Student: What surface of the target does this nanobody cover?

Tutor: It covers a mostly helical patch on a phage tail assembly protein from Anaerotruncus, where lysines and other polar side chains mix with a tyrosine, valines and leucines. Every structure and binding outcome we discuss is computed rather than measured.

Student: Here is the target sequence: MNEDNLMASPAIGEFGDDPEGLDVPGEEISDENVLKLQIPLKANGQEYDKLCYDFESLTAKDLHEVSKYLKQVGSTVMIPAFDYDYQLCLFHKAVKKKMPKIALSDILRMSGSDANLATGLARAFLLNTDPGQRELGDLLESDE

And here is the starting nanobody: EVQLVESGGGLVQAGGSLRLSCVASGITLERNVLAWYRQPPGNERDWVATIFLGRIQYADSVKGRFTVSRDNAKNTLYLQMNSLEPEDTATYYCWDYDNGIWGQGTLVTVSS

Backbone model:
């Protein structure tokens, strides 16, 4: 006689794929879209030791708004993937998707080393979604 | 719910003045990048002015005639428009860059 019903799939199979992950406390977004800050950021009456972001949810409207703002402040953006101001503003838009209370003014107060990491994340997104910018950037940096 | 509502538009004769208001609800404007735009009839939206923290920038066409201010206690952005001319006729919009939202606009008509 077999008593192996303890591994009975009913408990596991009852919920199918992963239904309990939707309501479980501590169910994490384990996509690792987090920038761990070397210097905590003070904003909204609290301290943040990390910023969550989501570049994949950015829309054409988001990118257009970054361009619109930078044009107003007199910035000339030739290649977005290699423009520091564009990268930083785009990082803010991506953070805003996850952390609605973080303003651009908060992003501008990050430490220089954290800002370099943040802009790197934005540059990687832009280059992965627009290889033409990478090619143009390579041409501008080449010895030819 | 986050929303911006403009008011204060209307009909005014050339040389006159109006003050526009943009009242925000659901967000705090103080730390945000805020702007006024206007859309003349049959044209695209044109930038008018931007306020960010303590810095204000104006389009050349309105500099010296228009003044932006903010009342943080009322969560309201203002545009004081003086020496109005017929070419200032437009629908005026406020924009919160940080939240990516526009108001519905308020119409200003300047008659000669």

Numbering runs sequentially along each chain, without an antibody scheme. With this design as the reference, what does D98F do in the binder's CDR3?

Tutor: D98 rests against target H92 and hydrogen-bonds to the backbone of target L104. The mutation is computed to be unfavorable. No reliable pose emerges, but phenylalanine's side chain cannot make that hydrogen bond, which may be the cost.

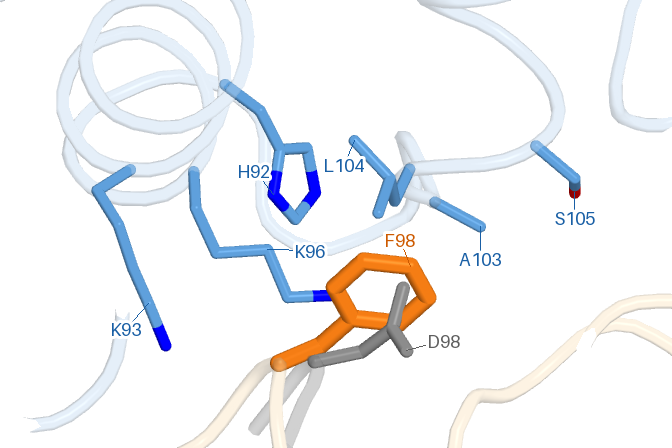
D98F overlaid on the reference pose near target H92 and L104, with the old side chain gray, the new one orange and target residues blue. In every panel, a dashed line is a polar contact in that particular model; some don't hold up in repeat predictions, and the text doesn't count them.

Student: What about Y97T, next door?

Tutor: Binder Y97 lies against target E65, V66, Y69 and K93, and its backbone hydrogen-bonds to K93. The variant is predicted to bind more weakly. Its placement is uncertain, though threonine is probably too small to cover the same surface.

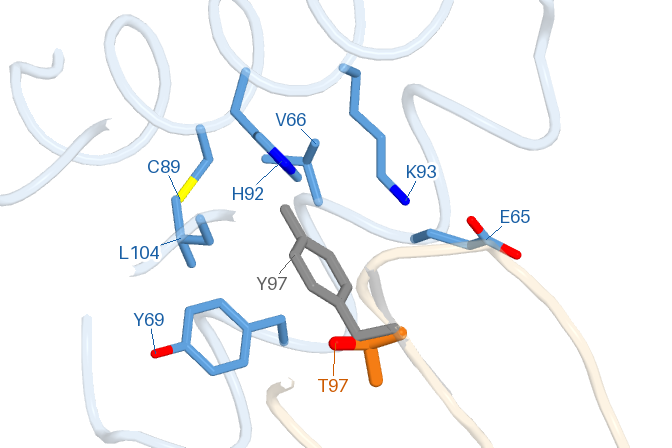
Y97T overlaid on the reference pose near target E65, V66, Y69 and K93.

Student: And R31H, in CDR1?

Tutor: Binder R31 forms a salt bridge with target D106 and hydrogen-bonds to target N44 and, through its own backbone, S105. Histidine is computed to be unfavorable, with no dependable pose. Being shorter and mostly neutral, it is presumably a poorer partner for D106.

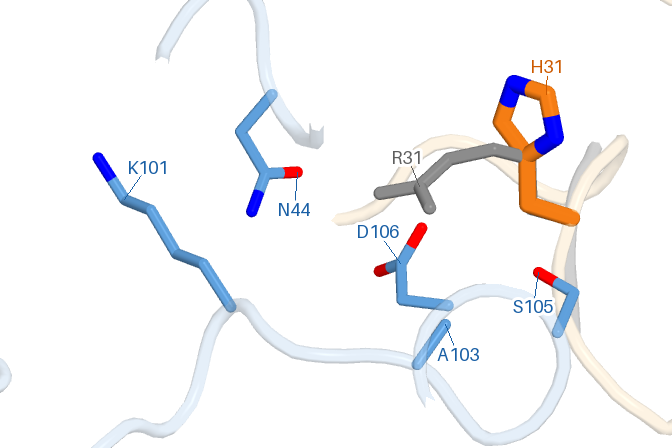
R31H beside target N44, S105 and D106.

Student: How does D98G fare?

Tutor: It removes the side chain that meets target H92 and the L104 backbone, and the variant is predicted to bind more weakly. Its contacts cannot be trusted, but both the missing carboxylate and a more flexible loop could contribute.

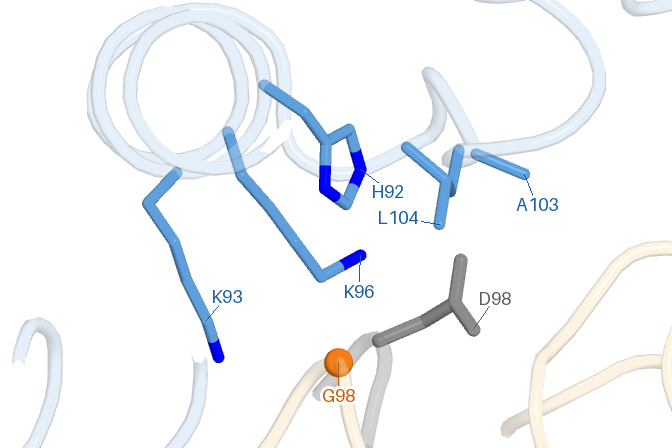
D98G beside target H92, A103 and L104.

Student: What happens with Y97W?

Tutor: This enlarges the ring lying against target E65, V66, Y69 and K93. It is computed to be unfavorable, so the starting design remains the reference. With no settled pose, I can only infer that being aromatic is not enough here.

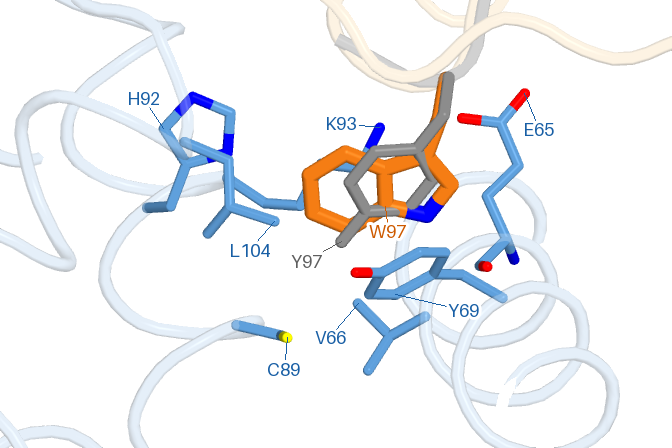
Y97W overlaid on the reference pose near target E65, Y69 and K93.

Student: What about R55K+N99D?

Tutor: Binder R55, in CDR2, has no lasting target contact, while N99, in CDR3, hydrogen-bonds to target K96. The variant is predicted to bind much more tightly and becomes the reference. D99 now forms a salt bridge with K96, K55 still makes no steady contact, and binder R31 is no longer near the like charge of target R109. The new charge pair is the likeliest reason, although neither mutation is tested alone.

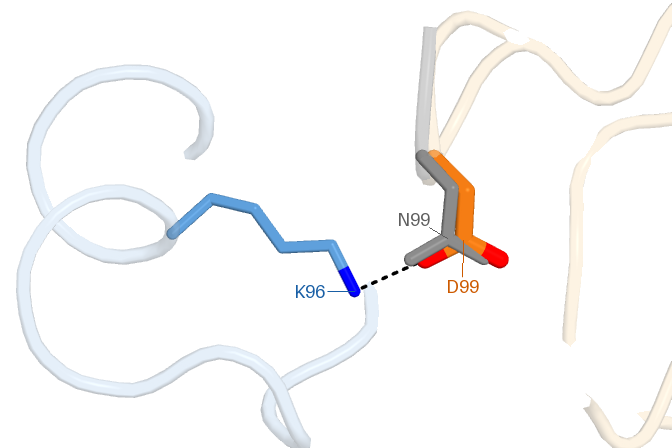
N99D beside target K96.

Student: On that background, what does D98Y do?

Tutor: D98 still meets target H92 and the L104 backbone. Tyrosine is computed to be strongly unfavorable and yields no reliable pose. Its bulky ring probably cannot place a hydrogen-bonding group where aspartate does.

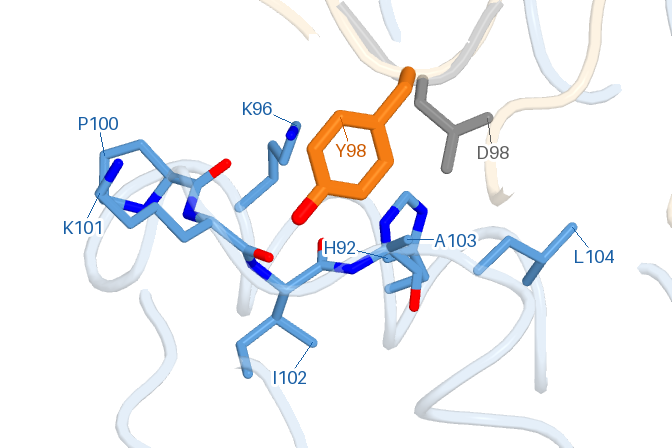
D98Y overlaid on the reference pose near target H92, K96 and L104.

Student: And R31L+D98N?

Tutor: In the reference, R31 touches target A103 as well as N44, S105 and D106, while D98 engages H92 and L104. The pair is predicted to bind far more weakly, and its position is unresolved. Both mutations remove a charge, and leucine cannot form the salt bridge, but their effects cannot be separated.

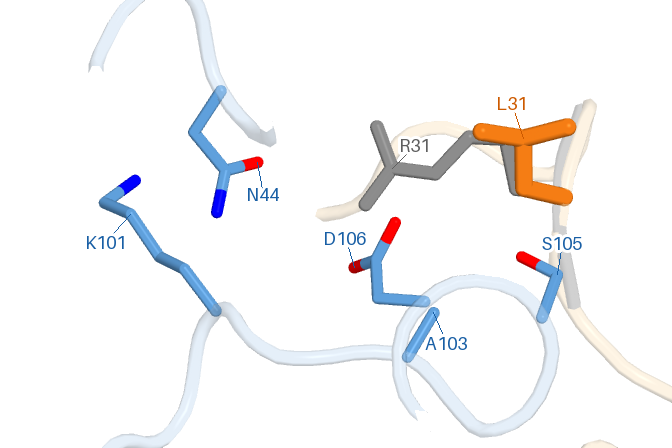
R31L overlaid on the reference pose near target N44, A103, S105 and D106.

Student: What does Q57N do in CDR2?

Tutor: Binder Q57 only grazes target Q72 and V73. The mutation is computed to be strongly favorable and is carried forward. N57 settles against Q72, binder W47 gains a hydrogen bond to that glutamine, and binder T50 packs against it too. The shorter amide may let these neighbors fit more closely around Q72.

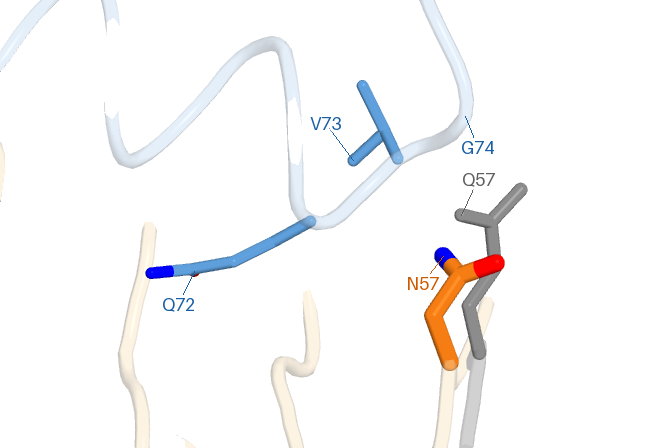
Q57N beside target Q72, V73 and G74.

Student: How about L29V, in CDR1?

Tutor: Binder L29 makes no persistent contact with the target. The variant is predicted to bind more tightly and becomes the reference. V29 makes none either, but binder T50 shifts its packing from target Q72 to Y69, and N57 reaches target V73. Binder R31 and L53 lose their packing against target A103 and S105, respectively. The effect seems indirect, perhaps through loop shape, and the contacts do not clearly explain it.

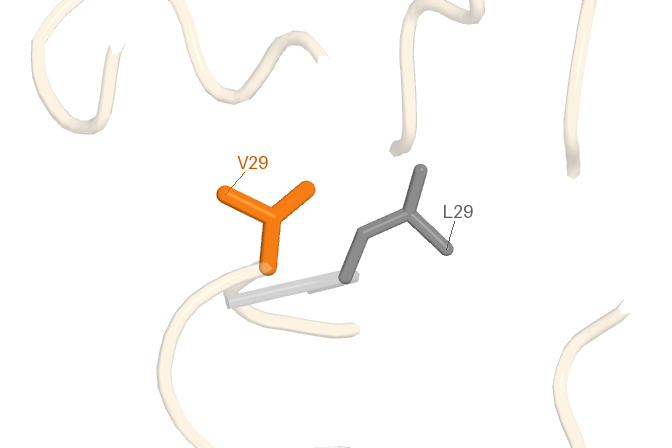
L29V, with no target residue close enough to be drawn.

Student: What comes of R31K+Y97Q?

Tutor: R31 bonds to target N44, S105 and D106, and Y97 now lies against target E65, Y69 and K93. The combination is computed to be unfavorable. K31 keeps arginine's bonds and also touches A103. Q97 contacts E65 and Y69 and makes hydrogen bonds with the E65 backbone and, through its own backbone, K93. However, it no longer packs against K93, and binder D98 loses target A103. The missing ring is a plausible cause, though lysine may contribute.

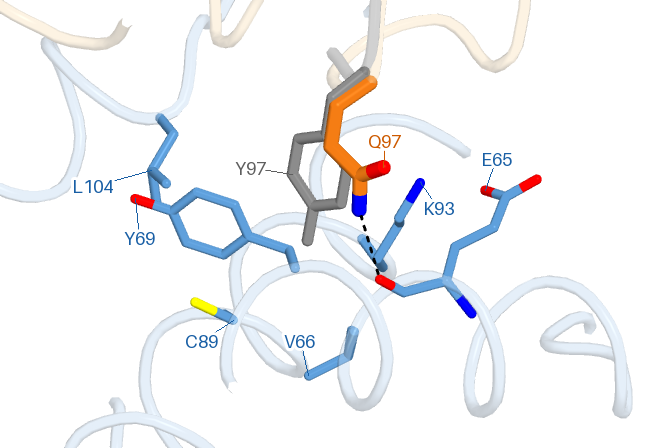
Y97Q beside target E65, Y69 and K93.

Student: And V33Y, in CDR1?

Tutor: Binder V33 sits against target Y69. With tyrosine there, the nanobody is predicted to bind much more weakly. Y33 keeps that contact and hydrogen-bonds to target Q72, but binder T50 loses both Y69 and its bond to Q72, and N57 loses Q72 as well. Despite some packing gained elsewhere, the large ring appears to displace useful neighbors.

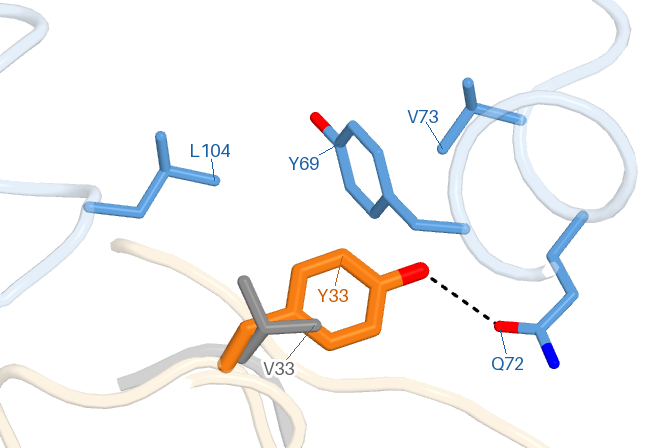
V33Y beside target Y69, Q72 and V73.

Student: What does D98V do?

Tutor: In this reference, D98 touches target H92 and A103 and bonds to the L104 backbone. Valine is computed to be strongly unfavorable, leaving no trustworthy pose. It is near aspartate in size, which suggests that polar chemistry matters here.

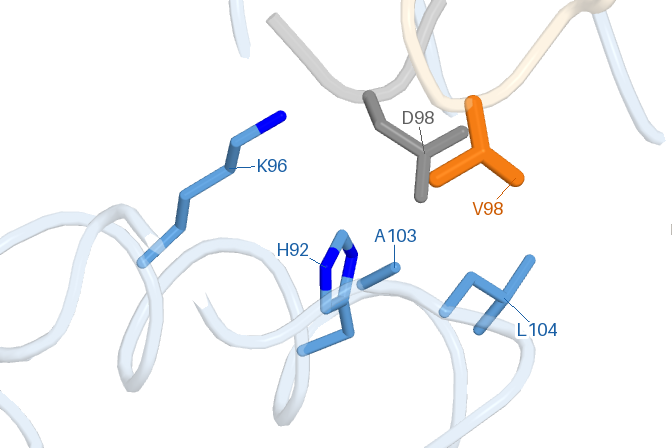
D98V beside target H92, A103 and L104.

Student: How does Y97L compare with the reference?

Tutor: It replaces the ring contacting target E65, Y69 and K93, and is predicted to bind far more weakly. L97 keeps E65 and Y69 but trades packing against K93 for a backbone hydrogen bond, and binder D98 again loses target A103. New contacts elsewhere do not compensate. Tyrosine's reach and flat shape may suit this site, including the hydrocarbon stretch of K93.

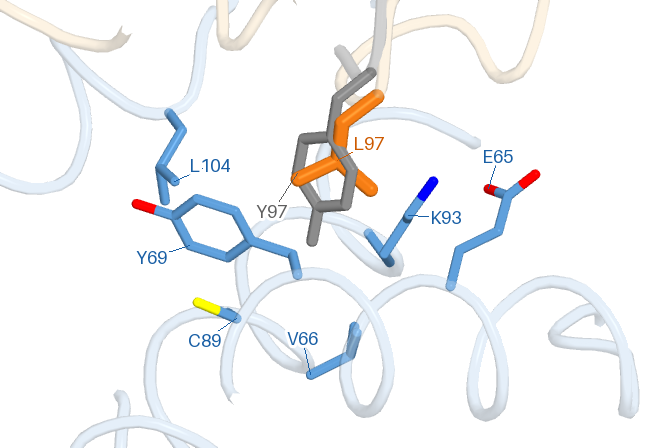
Y97L beside target E65, Y69 and K93.

Student: What about F52T, in CDR2?

Tutor: Binder F52 covers target L104, S105 and L108. The mutation is computed to be highly unfavorable. T52 instead touches and hydrogen-bonds to target Y69, while binder V33 picks up L104. A new hydrogen bond probably cannot repay the loss of a hydrophobic ring over those leucines.

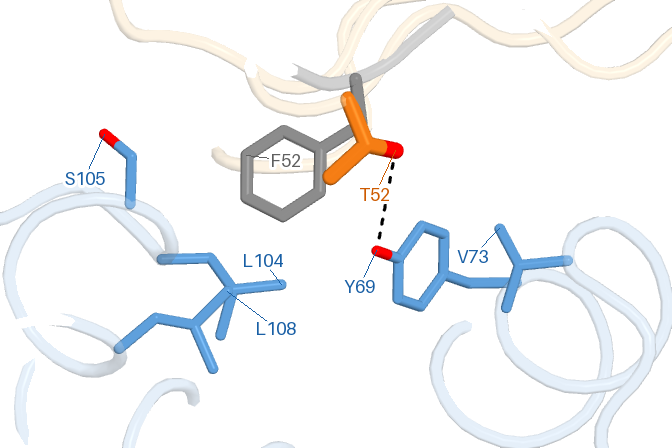
F52T beside target Y69, L104, S105 and L108.

Student: And R31N+D98E?

Tutor: R31 engages target N44, S105 and D106, and D98 meets target H92, A103 and L104. This variant is predicted to bind much more weakly. N31 retains only its backbone bond to S105, whereas E98 keeps aspartate's contacts and adds packing against L104. That points toward the lost bonds to D106 and N44, without clearing glutamate.

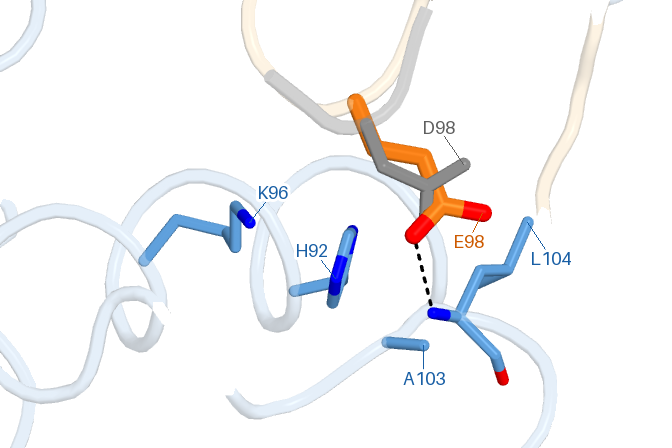
D98E beside target H92, A103 and L104.

Student: What happens with N57Q, which restores the starting residue?

Tutor: N57 lies against target Q72 and V73. The reversal is computed to be unfavorable. Q57 keeps V73 but loses Q72, supporting the idea that the shorter amide fits there better.

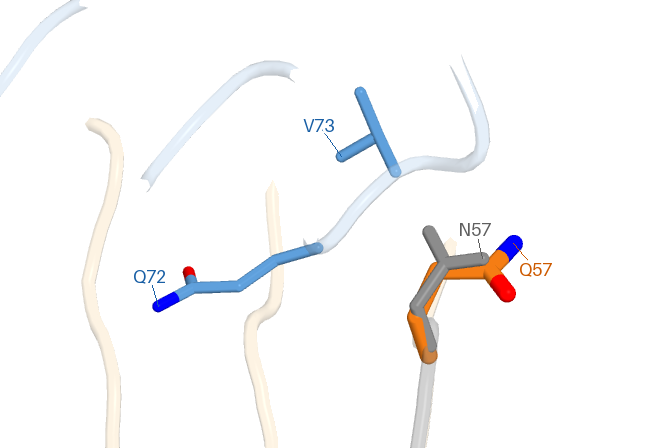
N57Q beside target Q72 and V73.

Student: And N57I?

Tutor: This swaps the same amide, against target Q72 and V73, for a branched hydrocarbon. The variant is predicted to bind far more weakly. I57 only brushes Q72, and binder T50 loses target Y69, although other residues gain some packing. Isoleucine's shape and lack of polarity probably suit Q72 poorly.

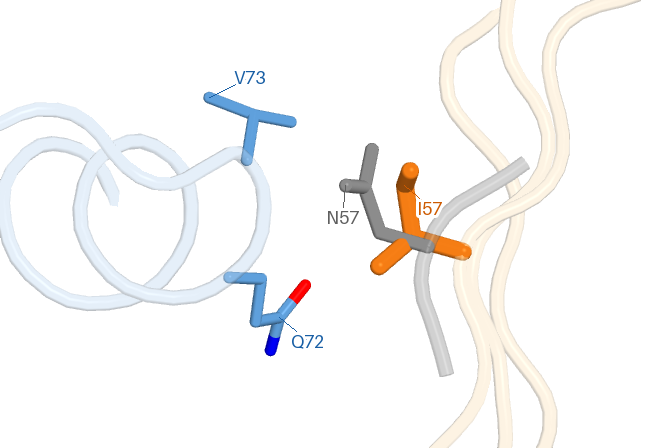
N57I beside target Q72 and V73.

Student: Which design is best overall?

Tutor: The one carrying L29V+R55K+Q57N+N99D, which has a confidently modelled interface and is predicted to bind much more tightly than the start. Its sequence is: EVQLVESGGGLVQAGGSLRLSCVASGITVERNVLAWYRQPPGNERDWVATIFLGKINYADSVKGRFTVSRDNAKNTLYLQMNSLEPEDTATYYCWDYDDGIWGQGTLVTVSS

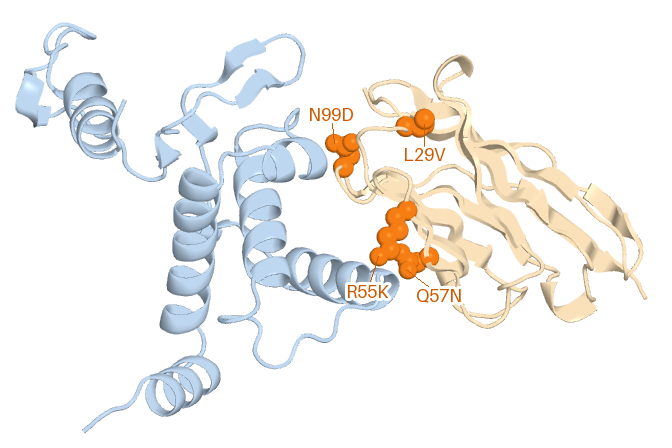
The whole final complex, with the target pale blue, the binder pale orange and the side chains of L29V+R55K+Q57N+N99D as orange spheres.

Student: So what does this target want from a binder?

Tutor: The predictions favor complementary charges, with binder R31 facing target D106 and binder D99 facing target K96, though D99 arrives only alongside K55. They favor aspartate at binder position 98 for the target's L104 backbone, tyrosine at 97 against target E65, Y69 and K93, and phenylalanine at 52 over target L104 and L108.

Around target Y69, Q72 and V73, they prefer the binder's compact V33 and N57, with its Y37, W47 and T50 also meeting Q72. Away from direct contact, valine is preferred to leucine at 29. They argue against replacing D98 or Y97, shrinking F52, removing the positive charge at 31, crowding position 33, or putting a longer or hydrophobic side chain at 57. In these models, a new hydrogen bond is a poor trade when it displaces existing packing.